Single substitutions in an antibody Fv against a LysR family transcriptional regulator

The surface covered by the binder is made of helical segments, the loops beside them and a small part of a strand. It belongs to a LysR family transcriptional regulator from Actinomycetes, and the sequence used here may represent just one domain of that protein.

Target sequence: MELQQLRYAVAIAEEQSFTRAAERCFVVQSALSRQIKSLEGELGVRLFARTSRKVEATPAGEAFVEQARLCLRAAERAKVAAAAAHGEIRGSLTIGVDC

Starting design: VH: DVQLQESGPSLVKPSQTLSLTCSVTGDSLISKYWSWIRKFPGNRLEYMGYVSESGSTLYNPSLKSRISITRDTSKNQYYLDLNSVTTEDTATYYCANYILNYWGQGTLVTVSA VL: DIVLTQSPATLSVTPGNSVSLSCRASQSVDNFLHWYQQKSHESPRLLIKAASQRMSGIPSRFSGSGSGTDFTLSINSVETEDFGMYFCQQSEDQLFTFGGGTKLEIK

Structure prediction before any mutation:
């Protein structure tokens, strides 16, 4: 399971369209659809159901997207925390190490 | 982890309503959808339906006119009501999460005069 | 409804031998086919999800294969603890359905 798959699932849930989600994520629709199918296969359940007019999250999809949003926020906070620590090391201690 | 437990009467008379409670304990952040499944004598399993935390439901069409699945989210309890039961509704009843990887212990309900 | 047909209905085996259980779907369920074990007086236990993905804690002698309409659960070197009922279940459609089961019993 990859963070990019989580971003795709959230985008589909919010756009209610694979096409608009793919546009929002700057990928072709077939690539986004393939990643969602892979994720559904890993989880063993459908996350999205299609009608002729729109895409809806299944019960599993709603639960997954709720947690995916939290996971994506935590990942962004981790990146911010690392950047702040690097800046503090370079500014406060003068012993900064480029890793 | 999540724990589920069914409770209710073990004997119900024909034409009455079968009413069961599923009590959910432990951290339930993983699932907001709870299912009822029954196992008949002879080992046939039937998915009965689900209820969401928001009250959305899906019912097996074979039960649609007789089944109601409801919830009390403040108590983490989920309810099955099956109206107008017959001896053919004698089964072991389970509650489970939506993806069916957490199951209760099951409760045998006998429908008999 | 998607009908799942399991065969055989009963399978008698001497411990140590290997067996295969069949599940056939009336229409394609892709890989949304799951296998459960139920021993006497116990709740169903999920063994294999998504046709071939063994759940954590399930012995490696259990394996699943297939896709679409034809699925197999294989048990290598059956142990005495493996006897009981085995069910397949599909989640391709939101109205989940189960197979009729295969009883695995000691020969």
């Amino acid at each position: 399971m990859e963070l990019q798959q989580l971003r795709y699932a959230v985008a589909i849930a919010e756009e209610q369209s694979f096409t608009r989600a793919a546009e929002r994520c700057f990928v072709v629709q077939s690539a986004l659809s393939r990643q969602i199918k892979s994720l559904e296969g890993e989880l063993g359940v459908r996350l999205f159901a299609r009608t002729s007019r729109k895409v809806e999250a299944t019960p599993a999809g709603e639960a997954f997207v709720e947690q995916a949003r939290l996971c994506l926020r935590a990942a962004e906070r981790a990146k911010v925390a690392a950047a702040a620590a690097h800046g503090e090391i370079r500014g406060s201690l003068t012993i900064g190490v480029d890793c | 982890d999540v724990q589920l437990q069914e409770s209710g009467p073990s004997l119900v008379k024909p034409s009455q309503t079968l009413s069961l409670t599923c009590s959910v304990t432990g951290d339930s952040l993983i699932s907001k959808y709870w299912s009822w499944i029954r196992k008949f004598p002879g080992n046939r399993l039937e998915y009965m339906g689900y209820v969401s935390e928001s009250g959305s439901t899906l019912y097996n069409p074979s039960l649609k006119s007789r089944i109601s699945i409801t919830r009390d989210t403040s108590k983490n309890q989920y309810y099955l009501d099956l109206n107008s039961v017959t001896t053919e509704d004698t089964a072991t009843y389970y509650c489970a999460n939506y993806i069916l990887n957490y199951w209760g212990q099951g409760t045998l309900v006998t429908v008999s005069a | 409804d998607i009908v799942l047909t399991q065969s055989p209905a009963t399978l008698s085996v001497t411990p140590g031998n290997s067996v295969s259980l069949s599940c056939r779907a009336s229409q394609s369920v892709d890989n949304f086919l799951h296998w459960y074990q139920q021993k006497s007086h116990e709740s169903p236990r999920l063994l294999i999800k998504a046709a071939s993905q063994r759940m954590s804690g399930i012995p490696s002698r259990f394996s699943g294969s297939g896709s679409g309409t034809d699925f197999t659960l294989s048990i290598n070197s059956v142990e005495t603890e493996d006897f009981g009922m085995y069910f397949c279940q599909q989640s391709e459609d939101q109205l989940f359905t189960f197979g009729g089961g295969t009883k695995l019993e000691i020969k």

All structures are predictions, and every outcome is computed from the modelled interface rather than measured. Binder residues carry the prefix H: for the heavy chain or L: for the light chain, and target residues have no prefix. Numbering runs sequentially along each chain and follows no antibody convention. Each round makes a substitution in the template, meaning the best design so far, and is judged against it. The first template is the starting design, which the model cannot place on the target with confidence.

(1) H:I30T, in CDR-H1, gives a predicted loss. Threonine keeps the branched shape of isoleucine but is smaller and more polar. Neither version has a reliable position on the target, so contacts cannot explain the difference, and H:Ile30 stays.

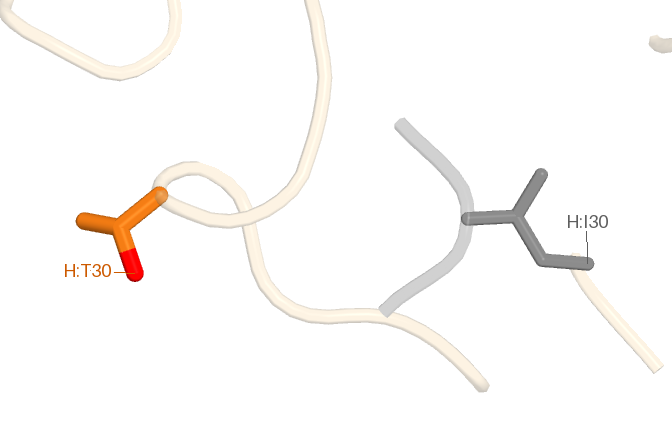
Close-up of H:I30T with the old binder laid onto the new pose, the old side chain gray and the new one orange; target residues, blue in close-ups, are too distant to be drawn here. Each close-up shows one of several predicted models, with close polar atoms joined by dashes; the text goes by what most predictions agree on, which may be fewer bonds.

(2) L:D30N, in CDR-L1, underperforms in silico. The substitution removes a negative charge with little change in shape, which suggests that the charge is useful. With the binding mode uncertain before and after, no partner can be assigned in this round. The template keeps L:Asp30.

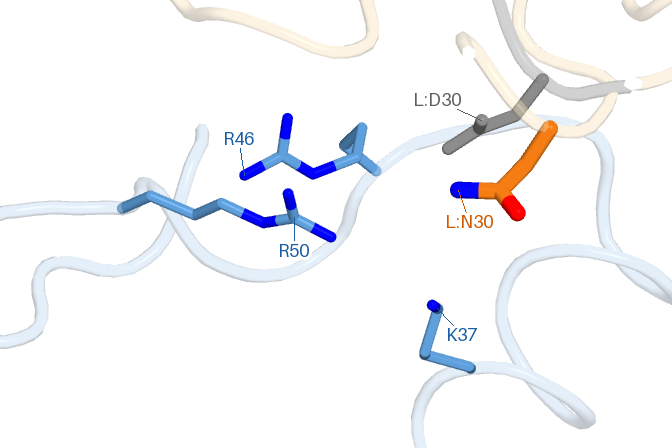
L:D30N with target residues Lys37, Arg46 and Arg50.

(3) With H:Y33M, in CDR-H1, the design is expected to be a weaker binder. A rigid ring bearing a hydroxyl gives way to a flexible thioether chain. The complex remains too poorly defined to show why this costs anything, and the substitution is dropped.

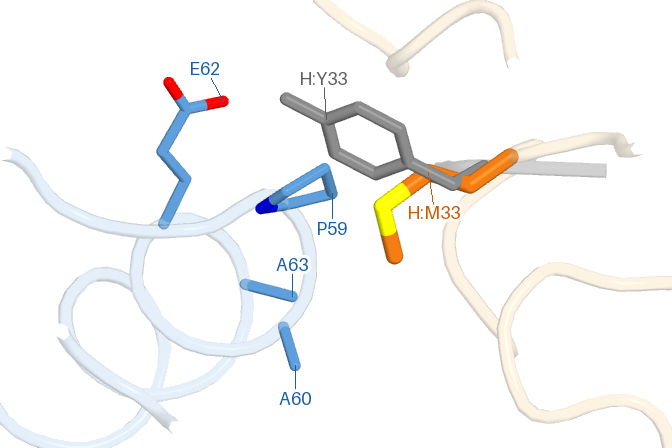
H:Y33M with target residues Pro59, Ala60, Glu62 and Ala63.

(4) H:Y98T, in CDR-H3, is predicted to be damaging. Threonine retains a hydroxyl but offers much less surface than tyrosine. The missing ring may be the cause, although there is no trustworthy pose against which to check this. H:Tyr98 is kept.

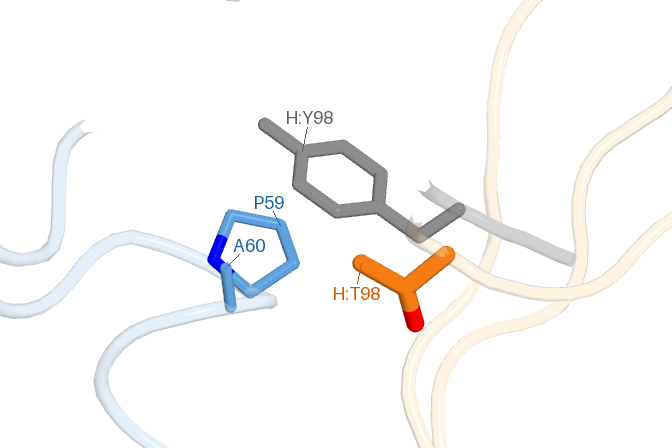
H:Y98T beside Pro59 and Ala60 of the target.

(5) H:Y50F, in CDR-H2, is predicted to be tolerated, leaving the design about level with the template. Only the ring hydroxyl is removed, and the placement of the binder is still unresolved. The starting design remains the template.

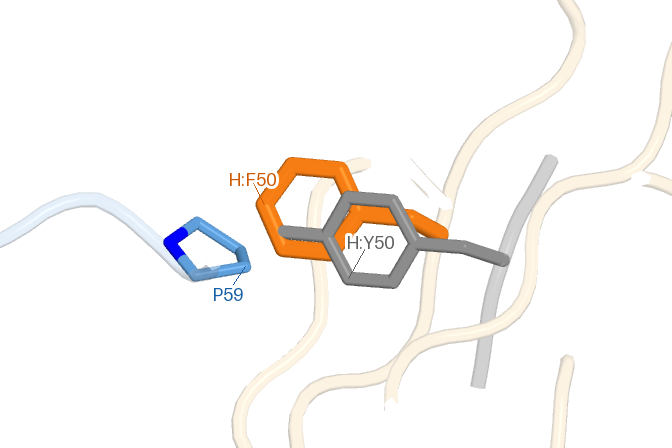
H:Y50F with target Pro59.

(6) L:F32L, in CDR-L1, brings a predicted gain. With phenylalanine the binder has no settled position, whereas L:Leu32 rests against the target loop formed by Gly44, Val45 and Arg46. Glycine leaves the backbone exposed there, and a compact, branched side chain plausibly fits this stretch better than a wide, flat ring. The variant becomes the template.

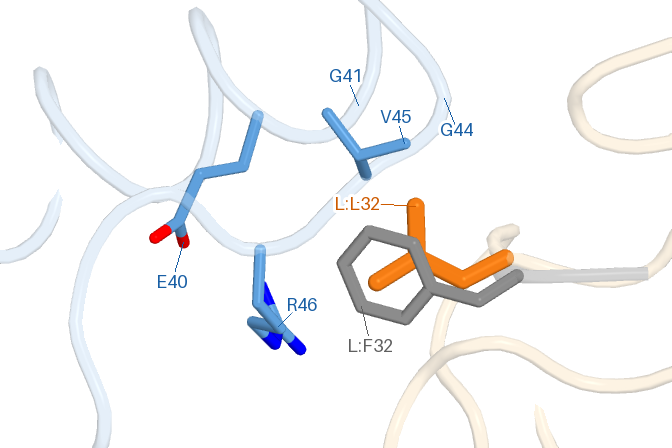
L:F32L with target residues Glu40, Gly41, Gly44, Val45 and Arg46.

(7) H:Y33K makes the design far less likely to bind, by the model. In the template, H:Tyr33 lies against Pro59 and hydrogen-bonds to Glu62. With lysine, the model no longer finds a dependable arrangement of the complex. Although lysine could in principle pair with Glu62, a long, charged side chain appears ill suited to the nonpolar ring of Pro59. The template is unchanged.

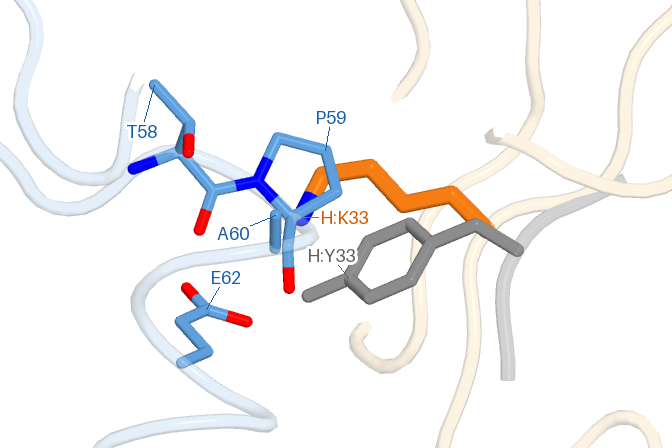
H:Y33K, with the variant laid onto the earlier design's pose, and target residues Thr58, Pro59, Ala60 and Glu62.

(8) H:Y50I performs about as well as the template in silico. H:Tyr50 sits against Pro59, while the shorter isoleucine only grazes it. Elsewhere, H:Tyr33 gains a hydrogen bond to the Pro59 backbone, which may offset the looser packing. An aromatic ring seems dispensable at this position, but the substitution offers no advantage and is not carried forward.

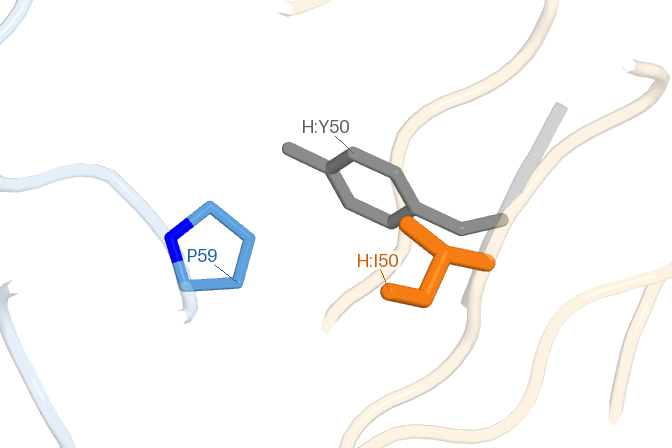
H:Y50I next to Pro59 of the target.

(9) H:Y50D produces a large predicted loss. Where the tyrosine version holds a defined contact with Pro59, the aspartate version cannot be placed reliably. Since isoleucine is tolerated with little contact, lost packing alone is an unlikely explanation. A more probable one is the cost of stripping water from a carboxylate beside a nonpolar surface. H:Tyr50 stays.

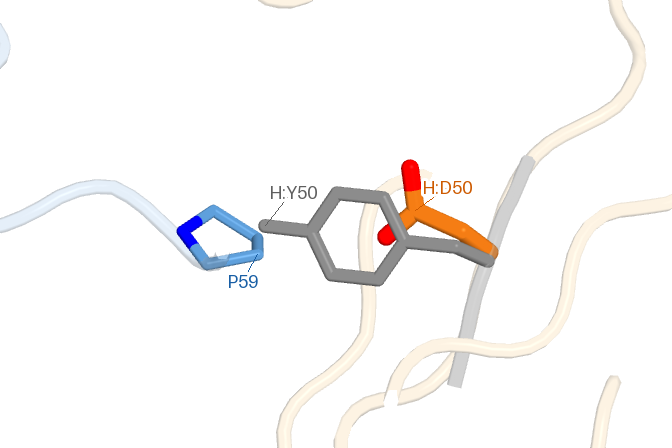
H:Y50D and target Pro59, with the variant superimposed on the earlier design's pose.

(10) The L:L32Y variant is expected to be a much weaker binder. The fit of L:Leu32 against Gly44, Val45 and Arg46 gives way to an uncertain binding mode. Both phenylalanine and tyrosine leave the complex unresolved, suggesting that this loop leaves too little room for an aromatic ring. The template retains leucine.

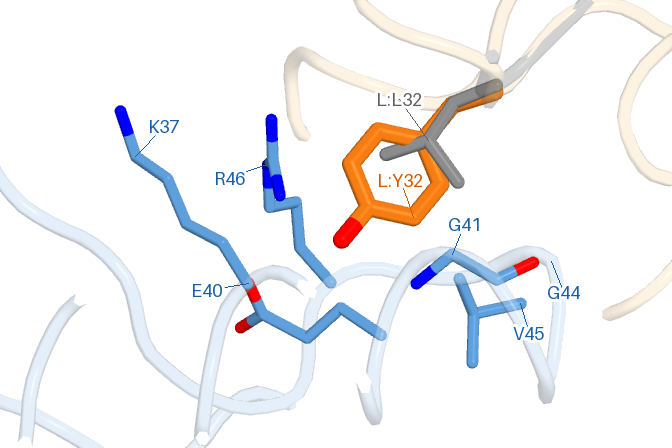
L:L32Y, with the variant laid onto the earlier design's pose, and target residues Lys37, Glu40, Gly41, Gly44, Val45 and Arg46.

(11) H:Y50F, now made in the template containing L:Leu32, gives no appreciable predicted change. Phenylalanine meets Pro59 as tyrosine does, so the hydroxyl appears to add little. Together with the isoleucine and aspartate results, this points to a need for hydrophobic character more than for a particular shape. The tyrosine is left in place.

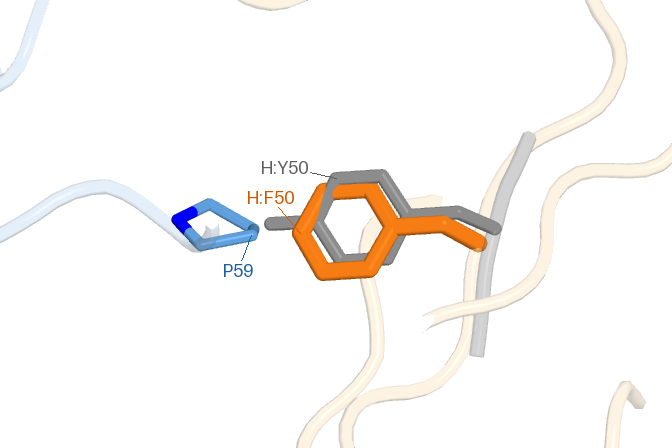
H:Y50F shown beside target Pro59.

(12) L:S91N, in CDR-L3, outperforms the template in silico by a wide margin. Serine and asparagine both hydrogen-bond to the backbone of Gly44, and the new contact arises next door, where L:Glu92 now lies against Arg46. The longer amide may preserve the backbone bond while letting the CDR settle more favorably, though the contacts only partly account for so large an effect. This variant, carrying L:F32L and L:S91N, is the new template.

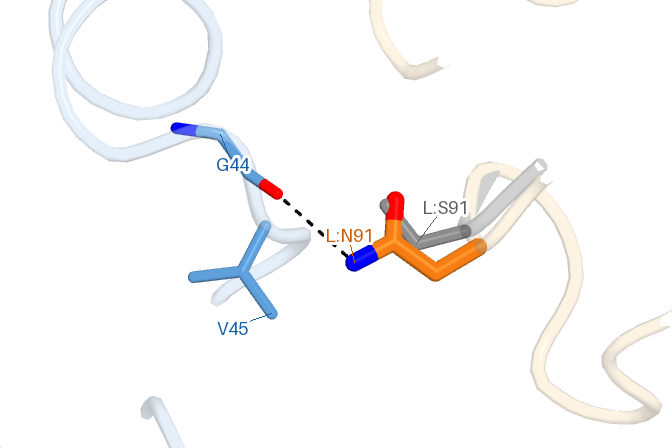
L:S91N with Gly44 and Val45 of the target.

(13) H:E53Q, in CDR-H2, is predicted to be neutral. Neither glutamate nor glutamine makes a persistent contact with the target. Removing a negative charge might help near an acidic surface such as that of Glu62 and Glu66, but no such benefit emerges, and H:Glu53 is retained.

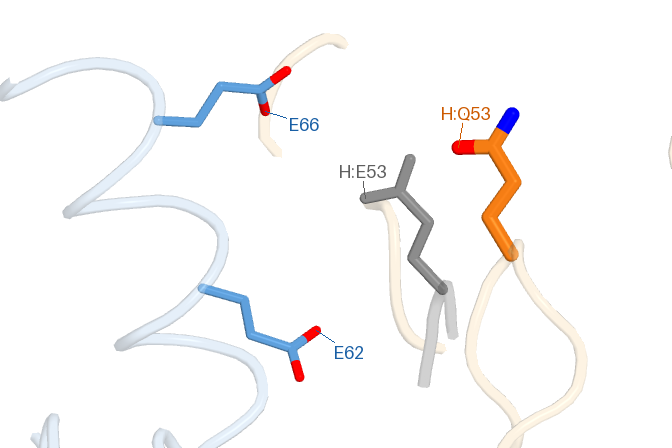
H:E53Q with target residues Glu62 and Glu66.

(14) After L:V29I, in CDR-L1, the design is about as likely to bind as before, by the model. Neither side chain engages the target consistently. This position commonly points inward to support the loop, and the extra carbon seems to be accommodated without consequence. The substitution is not adopted.

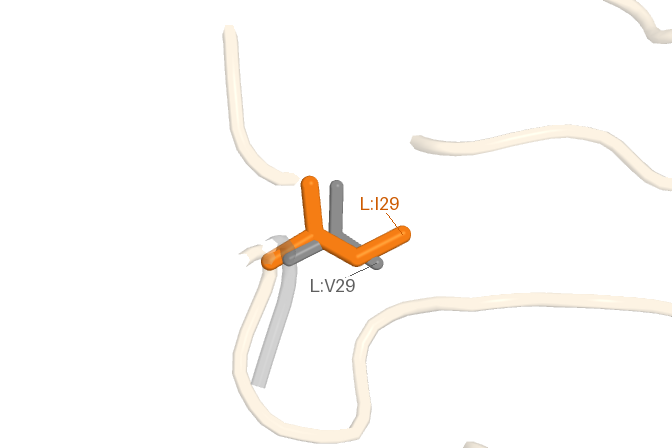
L:V29I, with no target residue near enough to be drawn.

(15) L:A50N, in CDR-L2, is predicted to be severely damaging. L:Ala50 lightly brushes Gly41 and Gly44, and with asparagine the model loses confidence in the pose. The slight contact may mark a tight space against the target backbone, with room for a methyl group but not for a larger, polar amide. Alanine stays.

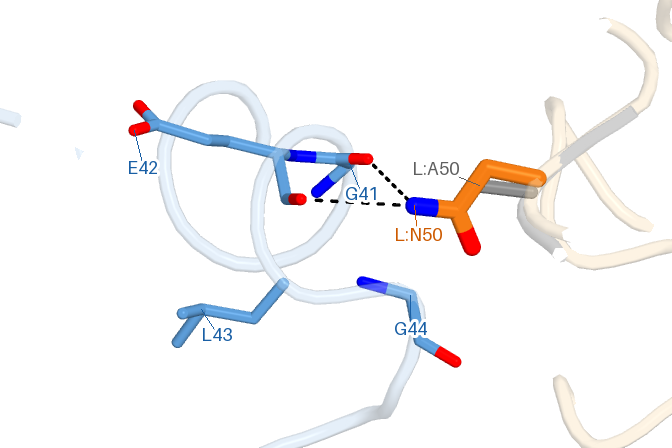
L:A50N with target residues Gly41, Glu42, Leu43 and Gly44.

(16) H:Y98L results in a predicted loss. Leucine still contacts Pro59 and Ala60, as tyrosine does, but L:Asn31 no longer rests against Gly41. A heavy-chain substitution that removes a light-chain contact suggests that the tyrosine helps to set the angle of the whole Fv on the target. The template is kept.

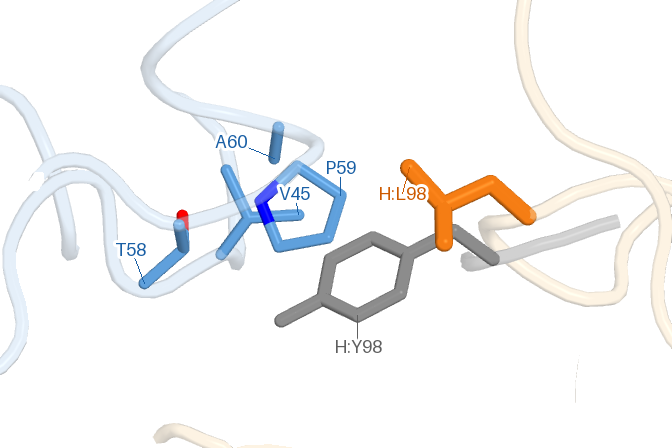
H:Y98L with target residues Val45, Thr58, Pro59 and Ala60.

(17) H:Y98V underperforms the template in silico. Valine reaches Pro59 but gives up the contact that tyrosine makes with Ala60. Threonine, leucine and valine all fall short here, consistent with a preference for a large aromatic side chain, although none separates the role of the ring from that of its hydroxyl. H:Tyr98 remains.

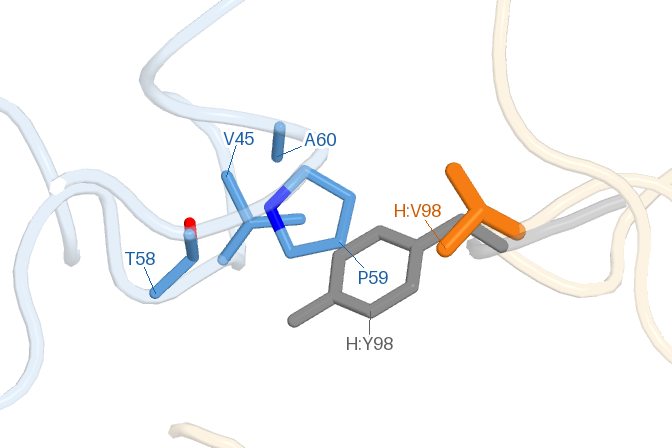
H:Y98V with Val45, Thr58, Pro59 and Ala60 of the target.

(18) H:Y33A is predicted to be advantageous. Alanine gives up the tyrosine's hydrogen bond to Glu62 yet stays in contact with Pro59, and the neighboring H:Lys32 now settles against Pro59 and Ala63. A small side chain probably lets CDR-H1 approach the helix more closely, and that packing may be worth more than the hydrogen bond. This reading also fits methionine and lysine, which remove the ring but remain long. The substitution is carried forward.

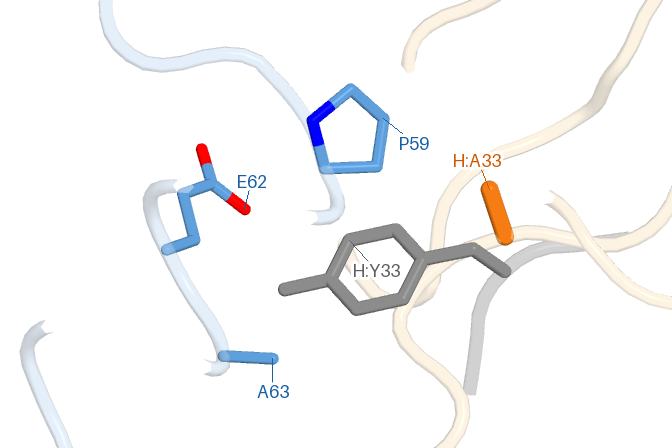
H:Y33A with target residues Pro59, Glu62 and Ala63.

The best design overall combines L:F32L, L:S91N and H:Y33A. It is expected to be a much stronger binder than the starting design, and its interface is modelled with confidence.

Final design: VH: DVQLQESGPSLVKPSQTLSLTCSVTGDSLISKAWSWIRKFPGNRLEYMGYVSESGSTLYNPSLKSRISITRDTSKNQYYLDLNSVTTEDTATYYCANYILNYWGQGTLVTVSA VL: DIVLTQSPATLSVTPGNSVSLSCRASQSVDNLLHWYQQKSHESPRLLIKAASQRMSGIPSRFSGSGSGTDFTLSINSVETEDFGMYFCQQNEDQLFTFGGGTKLEIK

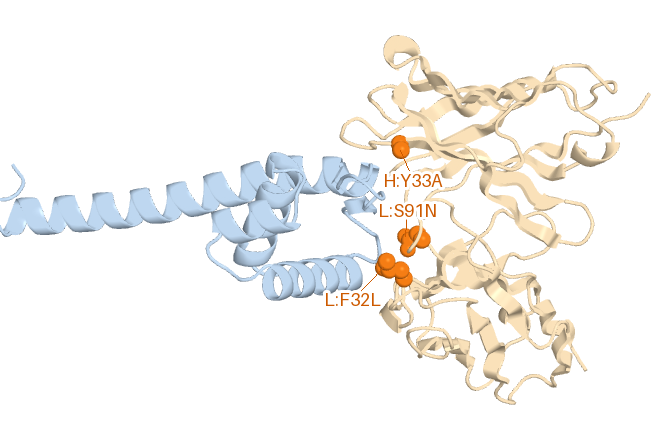
The whole final complex, with the target pale blue, the binder pale orange and the side chains that differ from the start as orange spheres.

The predictions favor a binder that fits closely against two neighboring parts of this target. The light chain covers the stretch from Gly41 to Arg46, where much of the recognition involves backbone. L:Asn31 hydrogen-bonds to the main chain of Gly41, L:Gln53 to that of Glu42 and L:Asn91 to that of Gly44, while L:Leu32 and L:His34 supply packing. The preferred side chains are a medium-sized aliphatic one at L:32, asparagine over serine at L:91 and a small one at L:50. Arg46 forms salt bridges with L:Asp30 and L:Glu92, which argues for acids at both positions, although only L:30 is tested by substitution.

The heavy chain surrounds Pro59 with largely nonpolar contacts. Here the predictions favor alanine at H:33, tyrosine at H:98 and a hydrophobic residue at H:50, where tyrosine, phenylalanine and isoleucine serve about equally. H:Lys32 adds packing and a salt bridge to Glu66, and L:Gln94 lies against Thr58, though neither is varied. By the model, the choices to avoid are aromatic rings at L:32, a larger polar residue at L:50, loss of the charge at L:30, long flexible side chains at H:33, a carboxylate at H:50 and smaller, nonaromatic replacements at H:98.